# Minibinder variants against the sensory transduction protein LytT

The target is the sensory transduction protein LytT from Bacillales.

Target sequence: MNILLVDDEQLELDQLEYMLQQSFHLQTFFKAQDVSEALTYAKANTVHLALIDIHLPGQSGFELVKWLKNTQSHVHIVMVTAYQSFDYAQKALRLKVDNFITKPVVESELITAIKPFTVNKNHSEIIQQVLDYIHNHFDARLTLGDIAEDIHVNHAYLSRKFNEELEVSFPHYLNQYRIEAAKRLMNEKPFLSIAEVSEQCGFNSQHYFSQLFKKELGVNPSAFRKRI

Starting binder sequence: MSKEELKERYKEFADALFSMFRGKLIAAENKEEADYVVRNLENALFVHRGFFQHLGKKYLNDEDARELMEFVDEYAERQWDEEIKPELKRFQ

Structure prediction before any mutation:
């Protein structure tokens, strides 16, 4: 899922990403500080969910909403604002905004507001532990056997349960997670070499990383970074 | 970001959060509603603490990160005692 976060304050964007990553592990985030950055991303990428501050430098967040609704027919939109007003609520309703969150953003309210639009189910407690383990350890060598040993669960049972709930194998899921992490890292630290990005995302080989990245995204990592 | 910038940013987040939940607590009509508000505030403080711990690890050396988290914990406790605890007395 491609999630667009739009707010003029970088720390607000970082907080939203942090909160969402705690509950939704296989997601792509793009952080924009104004309408122009958001449009640059949205013209090149599908946006499935957007969290948009109403008040942005130079333009209203509602202008971005209008553009997204006209060009991306299945986008879900949640407005984030320091103020609620009758006029804002009325505009949001006419533009078919899916939800409205008041600052300061509270994680439970954020998760509740977006939960209907995510394909994530509540996972069983044991699979949630695996997902949390991936989130914290994806940057190093990691196997499902290692996780099963650490959480004291039978490996074959965990493998079967993982495939049942996530509908993919663990190695495939981990590789997808690492590719999404690499996309975020390239956006956040554009000066890192591709080798450094690969290593920090837990890949043993830059060559394998580049091949997998191209297979999943259609372009090599260097070309992807130039487009952002 | 420096340790002092992160402390100031935490104060901004915490002040806004405590103000929001104090308002919810003032509006509570009974102890059961007040307990619900308190539990949600505690959860929100826990998440905010985790976020600032993450920021400390990202931007600061180990000593400054430890000092940041001491500040975070002390500031949250003070704000609780000043903004929340007095309102809870209505439900004793």
């Amino acid at each position: 899922m491609n999630i667009l976060l739009v707010d003029d304050e970088q720390l607000e964007l970082d907080q939203l990403e942090y909160m969402l990553q705690q509950s939704f592990h296989l997601q792509t985030f793009f952080k924009a500080q104004d309408v122009s950055e958001a449009l640059t991303y949205a013209k090149a990428n599908t946006v499935h969910l957007a969290l948009i501050d109403i008040h942005l430098p130079g333009q209203s967040g509602f202008e971005l909403v209008k553009w997204l609704k006209n060009t991306q027919s299945h986008v879900h939109i949640v407005m984030v604002t320091a103020y609620q007003s009758f006029d804002y609520a009325q505009k949001a309703l006419r533009l078919k905004v899916d939800n409205f969150i008041t600052k300061p953003v509270v994680e439970s309210e954020l998760i509740t507001a977006i939960k209907p639009f995510t394909v994530n189910k509540n996972h069983s407690e044991i699979i949630q532990q695996v997902l949390d383990y991936i989130h914290n350890h994806f940057d190093a060598r990691l196997t499902l056997g290692d996780i099963a040993e650490d959480i004291h669960v039978n490996h074959a049972y965990l493998s079967r349960k993982f495939n049942e709930e996530l509908e993919v194998s663990f190695p495939h899921y981990l590789n997808q997670y690492r590719i999404e992490a690499a996309k975020r890292l390239m956006n956040e630290k554009p000066f890192l070499s591709i080798a450094e990005v690969s290593e920090q995302c837990g890949f043993n080989s830059q060559h394998y990383f580049s091949q997998l990245f191209k297979k999943e995204l259609g372009v090599n990592p260097s070309a992807f970074r130039k487009r952002i | 970001m420096s340790k002092e910038e992160l402390k100031e940013r935490y104060k901004e987040f915490a002040d806004a959060l405590f103000s929001m939940f104090r308002g919810k607590l003032i509006a509570a009509e009974n102890k059961e509603e007040a307990d619900y508000v308190v539990r949600n505030l505690e959860n929100a403080l826990f998440v905010h603490r985790g976020f600032f711990q993450h920021l400390g690890k990202k931007y600061l050396n180990d000593e400054d990160a430890r000092e940041l988290m001491e500040f975070v914990d002390e500031y949250a406790e003070r704000q609780w005692d000043e903004e929340i605890k007095p309102e809870l007395k209505r439900f004793q």

All structures and outcomes below are computational predictions, and none has been measured experimentally.

## 1. Phe51Lys

Phe51, in binder helix 2, rests against Asp14, Gln15 and Tyr18 on a target helix. Phe51Lys is predicted to be very harmful, and the starting design remains the parent sequence. The candidate has no reliable modelled placement on the target. A flexible, charged lysine probably cannot replace the broad packing face of the ring.

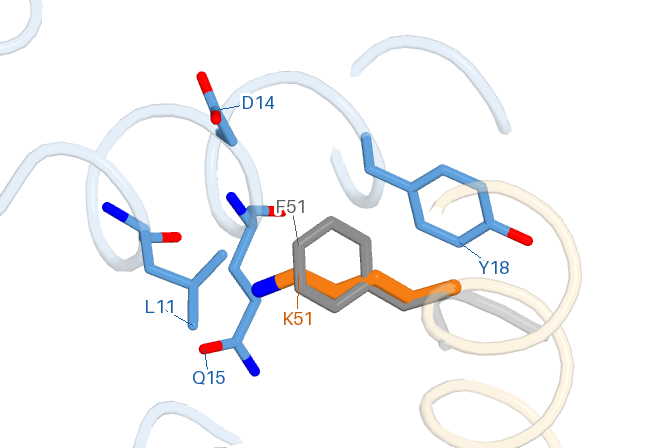
Phe51Lys overlaid on the parent pose, with the old side chain in gray, the new one in orange and target Leu11, Asp14, Gln15 and Tyr18 in blue. Here and below, any dashes link polar atoms that lie close in one sampled model; the discussion ignores those that don't recur across predictions.

## 2. Arg9Leu/Phe51Arg

This candidate replaces the same phenylalanine together with Arg9, which contacts target Leu11 from binder helix 1. Computed binding goes down sharply, and neither mutation is kept. The complex is too uncertain for new contacts to be assigned. Loss of the ring is a plausible cause, although the two effects cannot be separated.

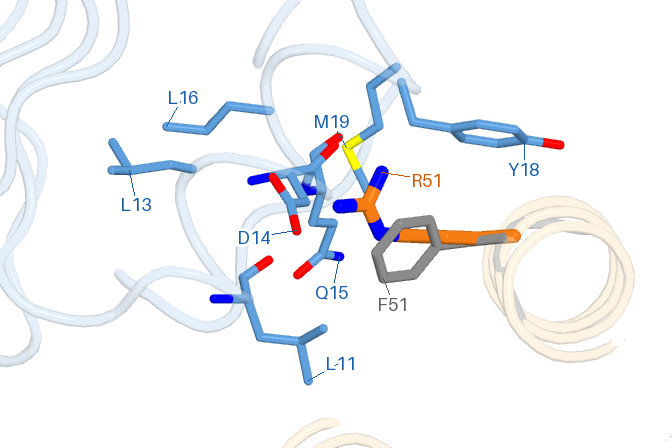
Phe51Arg overlaid on the parent pose, near target Asp14, Gln15 and Tyr18.

## 3. Ala16Trp/Ala44Trp

Tryptophans replace Ala16 in binder helix 1, which lies against target Pro104, and Ala44 in helix 2, which only grazes target Val106. The candidate is predicted to bind far more weakly and is dropped. No dependable binding mode emerges. One or both bulky rings may crowd this target loop.

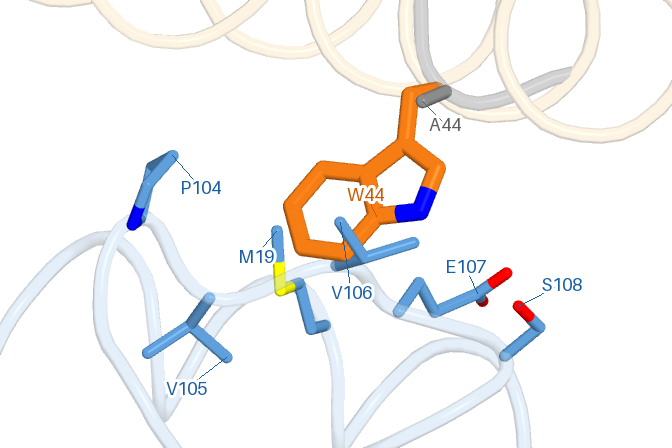
Ala44Trp overlaid on the parent pose, near target Met19, Pro104, Val106 and Glu107.

## 4. Leu17Tyr

Leu17, in binder helix 1, makes only glancing contact with target Pro104 and Val106. With Leu17Tyr, computed binding goes up substantially, and the candidate becomes the parent sequence. The tyrosine packs against target Pro104 and Val105 and forms hydrogen bonds to target Gln15 and the Val105 backbone. Its hydroxyl-tipped ring probably suits this site by covering nonpolar loop surface while reaching polar partners on both the helix and the loop.

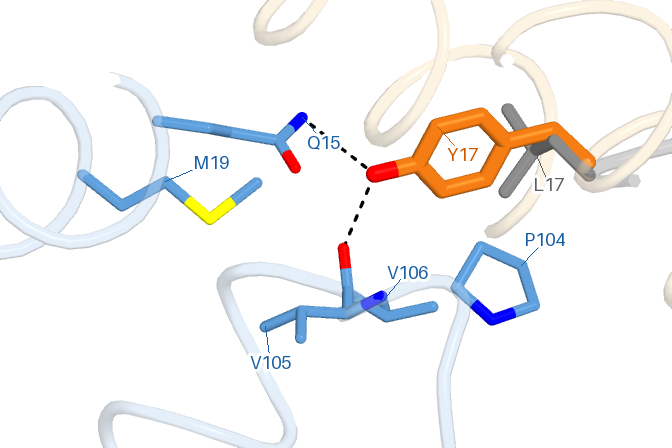
Leu17Tyr with target Gln15, Met19, Pro104, Val105 and Val106.

## 5. Arg9Val

In the new parent sequence, binder Arg9 forms a salt bridge with target Glu9 and also touches target Leu11. Arg9Val is predicted to be strongly harmful and is not retained. Valine preserves the Leu11 contact but cannot pair with the glutamate, which suggests that the charge and reach of arginine matter here.

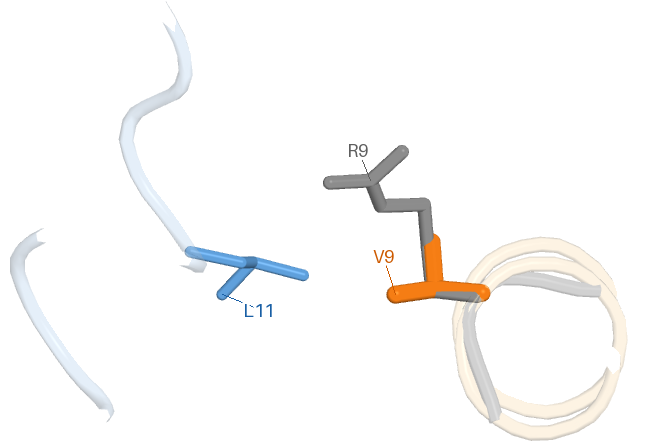
Arg9Val beside target Leu11, with the parent binder overlaid on the new pose.

## 6. Glu8Arg/Glu42Lys

These mutations reverse the charges of Glu8 in binder helix 1 and Glu42 in helix 2, neither of which consistently contacts the target. The candidate is predicted to bind more tightly, so both are carried forward. The new residues also lack persistent target contacts, and a salt bridge between binder Lys24 and target Glu109 disappears. The contacts therefore do not explain the gain. A less negative binder may better complement the acidic target surface, but neither mutation can be credited individually.

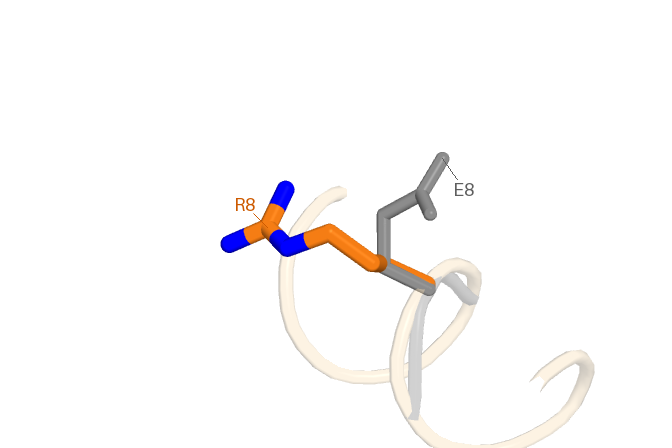
Glu8Arg, with the parent binder overlaid on the new pose and no target residue near enough to draw.

## 7. Ala16Val

Ala16Val enlarges the binder side chain that meets target Pro104. Computed binding goes down steeply, leaving the parent sequence unchanged. Valine still touches the proline, while binder His48 loses its hydrogen bond to target Gln15. The branched side chain may be too wide for this close approach, and valine is also less favorable in a helix than alanine.

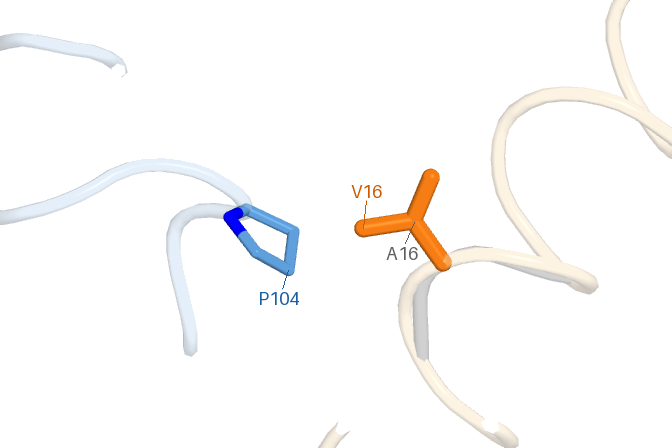
Ala16Val beside target Pro104, with the parent binder overlaid on the new pose.

## 8. His48Asn

His48, in binder helix 2, is hydrogen-bonded to target Gln15. His48Asn is predicted to be helpful and joins the parent sequence. Asparagine only brushes Gln15, so no new contact accounts for the improvement. A smaller residue may ease packing around Gln15, which also meets binder Tyr17 and Phe51. The histidine hydrogen bond appears dispensable, making its loss an unlikely sole explanation for candidate 7.

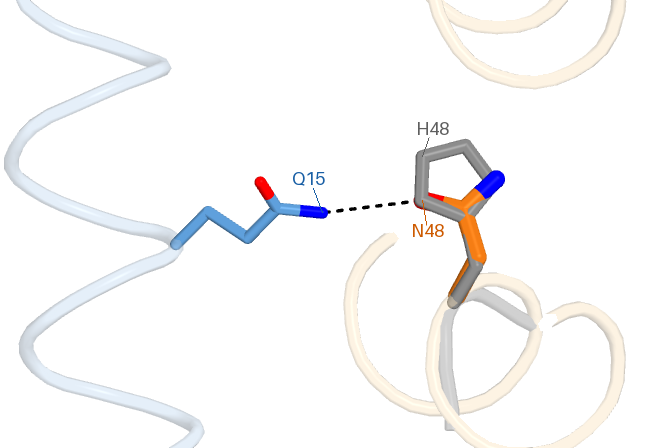
His48Asn beside target Gln15, with the parent binder overlaid on the new pose.

## 9. Ala16Ser

Ala16Ser adds a hydroxyl to the binder methyl group facing target Pro104. The mutation is predicted to be harmless but offers no clear gain, and alanine stays. Serine maintains the proline contact, suggesting that some polarity is acceptable provided the side chain remains small.

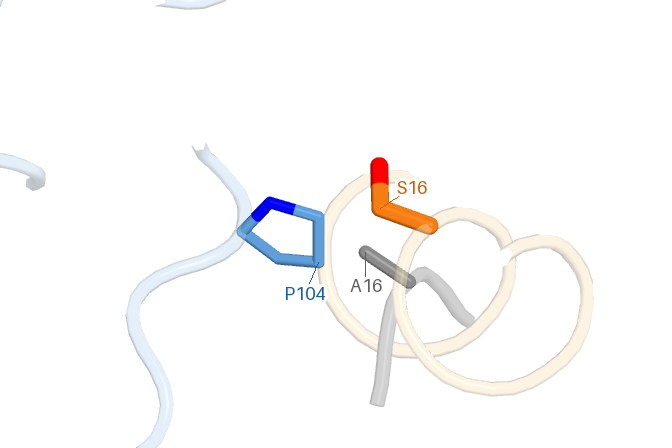
Ala16Ser beside target Pro104.

## 10. Tyr17Gln

Binder Tyr17 links target Gln15 with the loop at Pro104 and Val105 through packing and hydrogen bonds. The Tyr17Gln candidate is predicted to bind much more weakly and is set aside. Glutamine keeps only the Pro104 contact, and binder Phe13 no longer lies against target Glu12. Although glutamine can form hydrogen bonds, it probably lacks the length and rigidity to place them as tyrosine does.

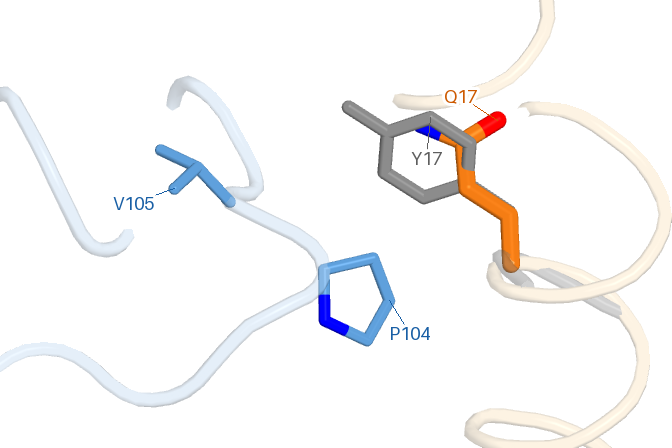
Tyr17Gln near target Pro104 and Val105, with the parent binder overlaid on the new pose.

## 11. Arg39Asn

Arg39, in binder helix 2, has no lasting contact with the target. Computed binding is essentially unchanged by Arg39Asn, which is not adopted. Asparagine likewise finds no stable partner, consistent with a position that contributes little to the interface.

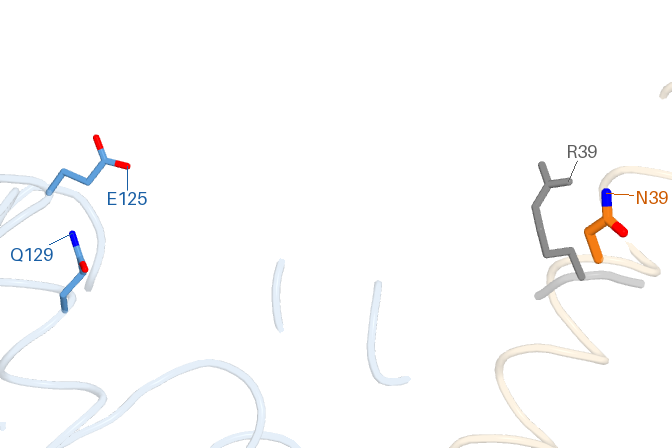
Arg39Asn with target Glu125 and Gln129.

## 12. Phe46Asn

Phe46Asn removes a ring in binder helix 2 that does not regularly engage the target. This candidate is predicted to bind about as tightly as the parent sequence, which is retained. Asparagine establishes no consistent contact either. The value of an aromatic residue seems to depend on whether it has target surface to cover.

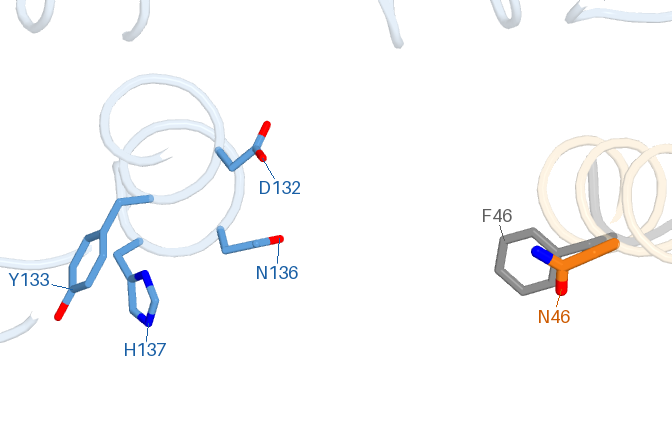
Phe46Asn with target Asp132, Tyr133, Asn136 and His137.

## 13. Ala16Phe

Ala16Phe places a ring where the binder alanine meets target Pro104. The mutation is predicted to be severely harmful and is discarded. Phenylalanine still contacts the proline but gains no other partner. Together with the valine and serine results, this points to a size limit, with larger residues perhaps holding helix 1 away from the target loop.

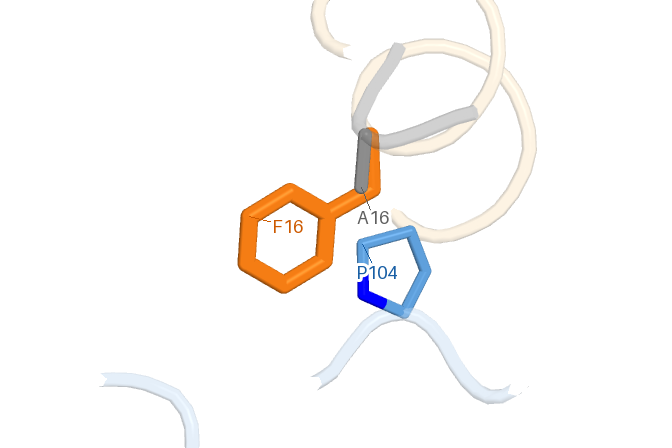
Ala16Phe beside target Pro104.

## 14. Phe21Asn/Phe51Ile

Phe21, in binder helix 1, lies against target Val106. Binder Phe51 contacts target Asp14, Gln15 and Tyr18, and in this parent sequence also has a backbone hydrogen bond to Tyr18. When both phenylalanines are replaced, computed binding goes down markedly, and the pair is rejected. The binder cannot be placed with confidence. Lost aromatic packing at either site could be responsible.

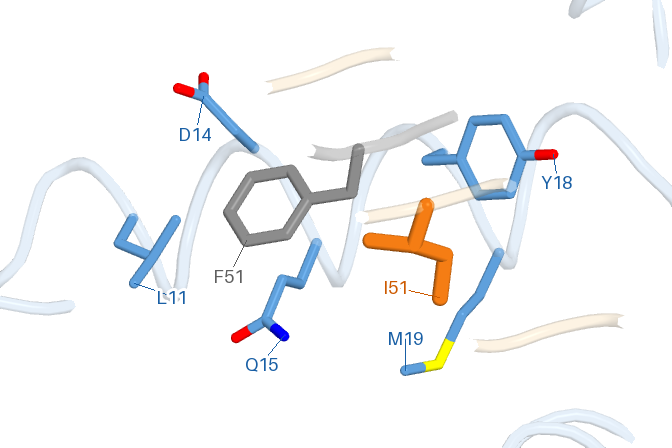
Phe51Ile with target Leu11, Asp14, Gln15, Tyr18 and Met19.

## 15. Arg39Lys/Asn43Leu

Arg39 and Asn43 sit a turn apart in binder helix 2, both without sustained target contact. Arg39Lys/Asn43Leu is predicted to be harmless, with no evident benefit, and the parent sequence stands. Neither replacement settles against the target, so the added hydrophobic surface of leucine apparently goes unused.

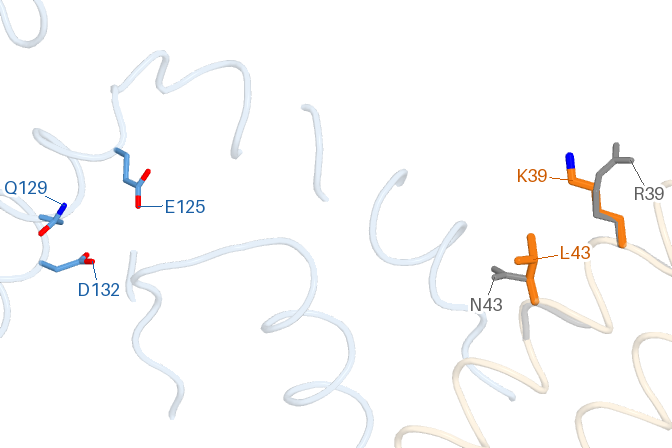
Arg39Lys/Asn43Leu with target Glu125, Gln129 and Asp132.

## 16. Phe51Ile

Here Phe51Ile alone removes the binder ring that covers target Asp14, Gln15 and Tyr18. The candidate is predicted to bind far more weakly and is not kept. It yields no trustworthy complex. Hydrophobicity alone appears insufficient, probably because branched isoleucine cannot reproduce a flat aromatic face. This mutation could account for the outcome of candidate 14, leaving the effect of Phe21Asn unresolved.

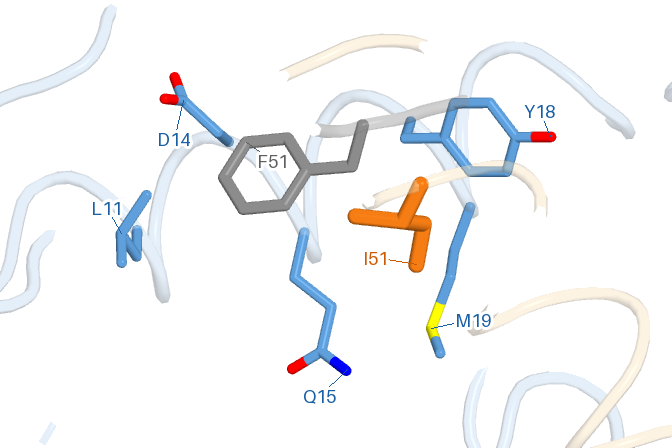
Phe51Ile near target Asp14, Gln15 and Tyr18.

## 17. Tyr17Met/Phe51Glu

This candidate replaces binder Tyr17, which bridges target Gln15 and the Pro104 loop, and binder Phe51, which rests on the target helix. Computed binding goes down greatly, and neither mutation is carried forward. No well-defined arrangement is predicted. Methionine lacks the tyrosine hydroxyl, and glutamate may be repelled by target Asp14, but their separate contributions are unknown.

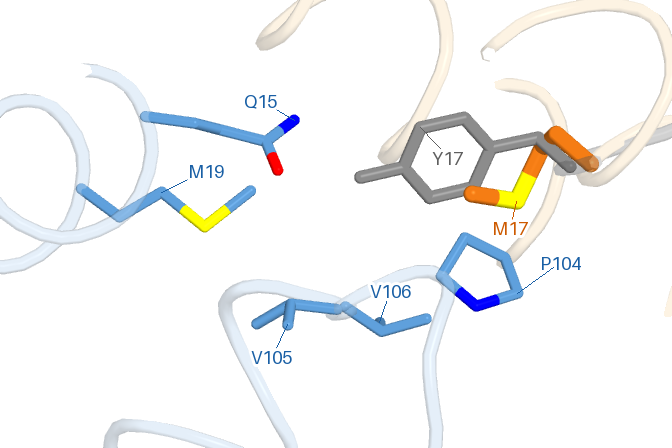
Tyr17Met overlaid on the parent pose, near target Gln15, Pro104 and Val105.

## Final design and predicted target preferences

The best design overall is candidate 8, which carries Glu8Arg/Leu17Tyr/Glu42Lys/His48Asn and is predicted to bind far more tightly than the starting design.

Final binder sequence: MSKEELKRRYKEFADAYFSMFRGKLIAAENKEEADYVVRNLKNALFVNRGFFQHLGKKYLNDEDARELMEFVDEYAERQWDEEIKPELKRFQ

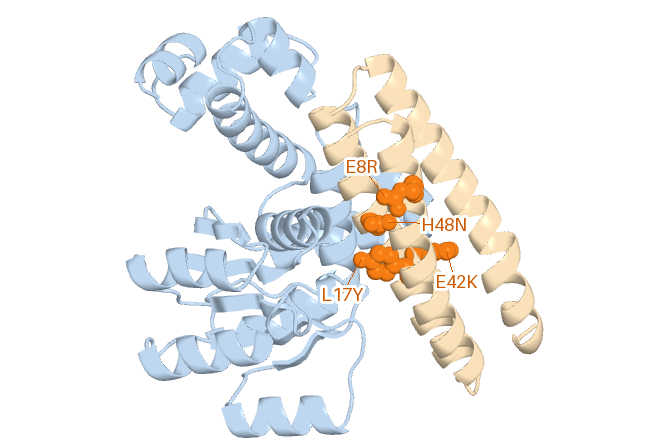
The final complex, with the target in pale blue, the binder in pale orange and side chains that differ from the start as orange spheres.

The predictions favor a binder that spans the target helix from Leu11 to Met19 and the target loop from Pro104 to Val106. Aromatic residues appear central: tyrosine at binder position 17 joins these surfaces through packing and hydrogen bonds, and phenylalanine at 51 covers target Asp14, Gln15 and Tyr18. Binder position 9 favors arginine, paired with target Glu9, and position 16 favors a small residue, alanine or serine, against target Pro104. Asparagine is preferred to histidine at binder position 48, and basic residues at 8 and 42 are favored over glutamates when changed together.

Binder Met1, Phe13, Met20, Phe21, Val47, His54 and Leu55 supply further modelled packing, and the Gly50 backbone forms a hydrogen bond to target Tyr18, although no candidate isolates their contributions. Binder positions 39, 43 and 46 tolerate the substitutions examined. The predictions argue against branched or bulky residues at binder position 16, loss of the salt bridge at 9, and nonaromatic replacements at 17 or 51.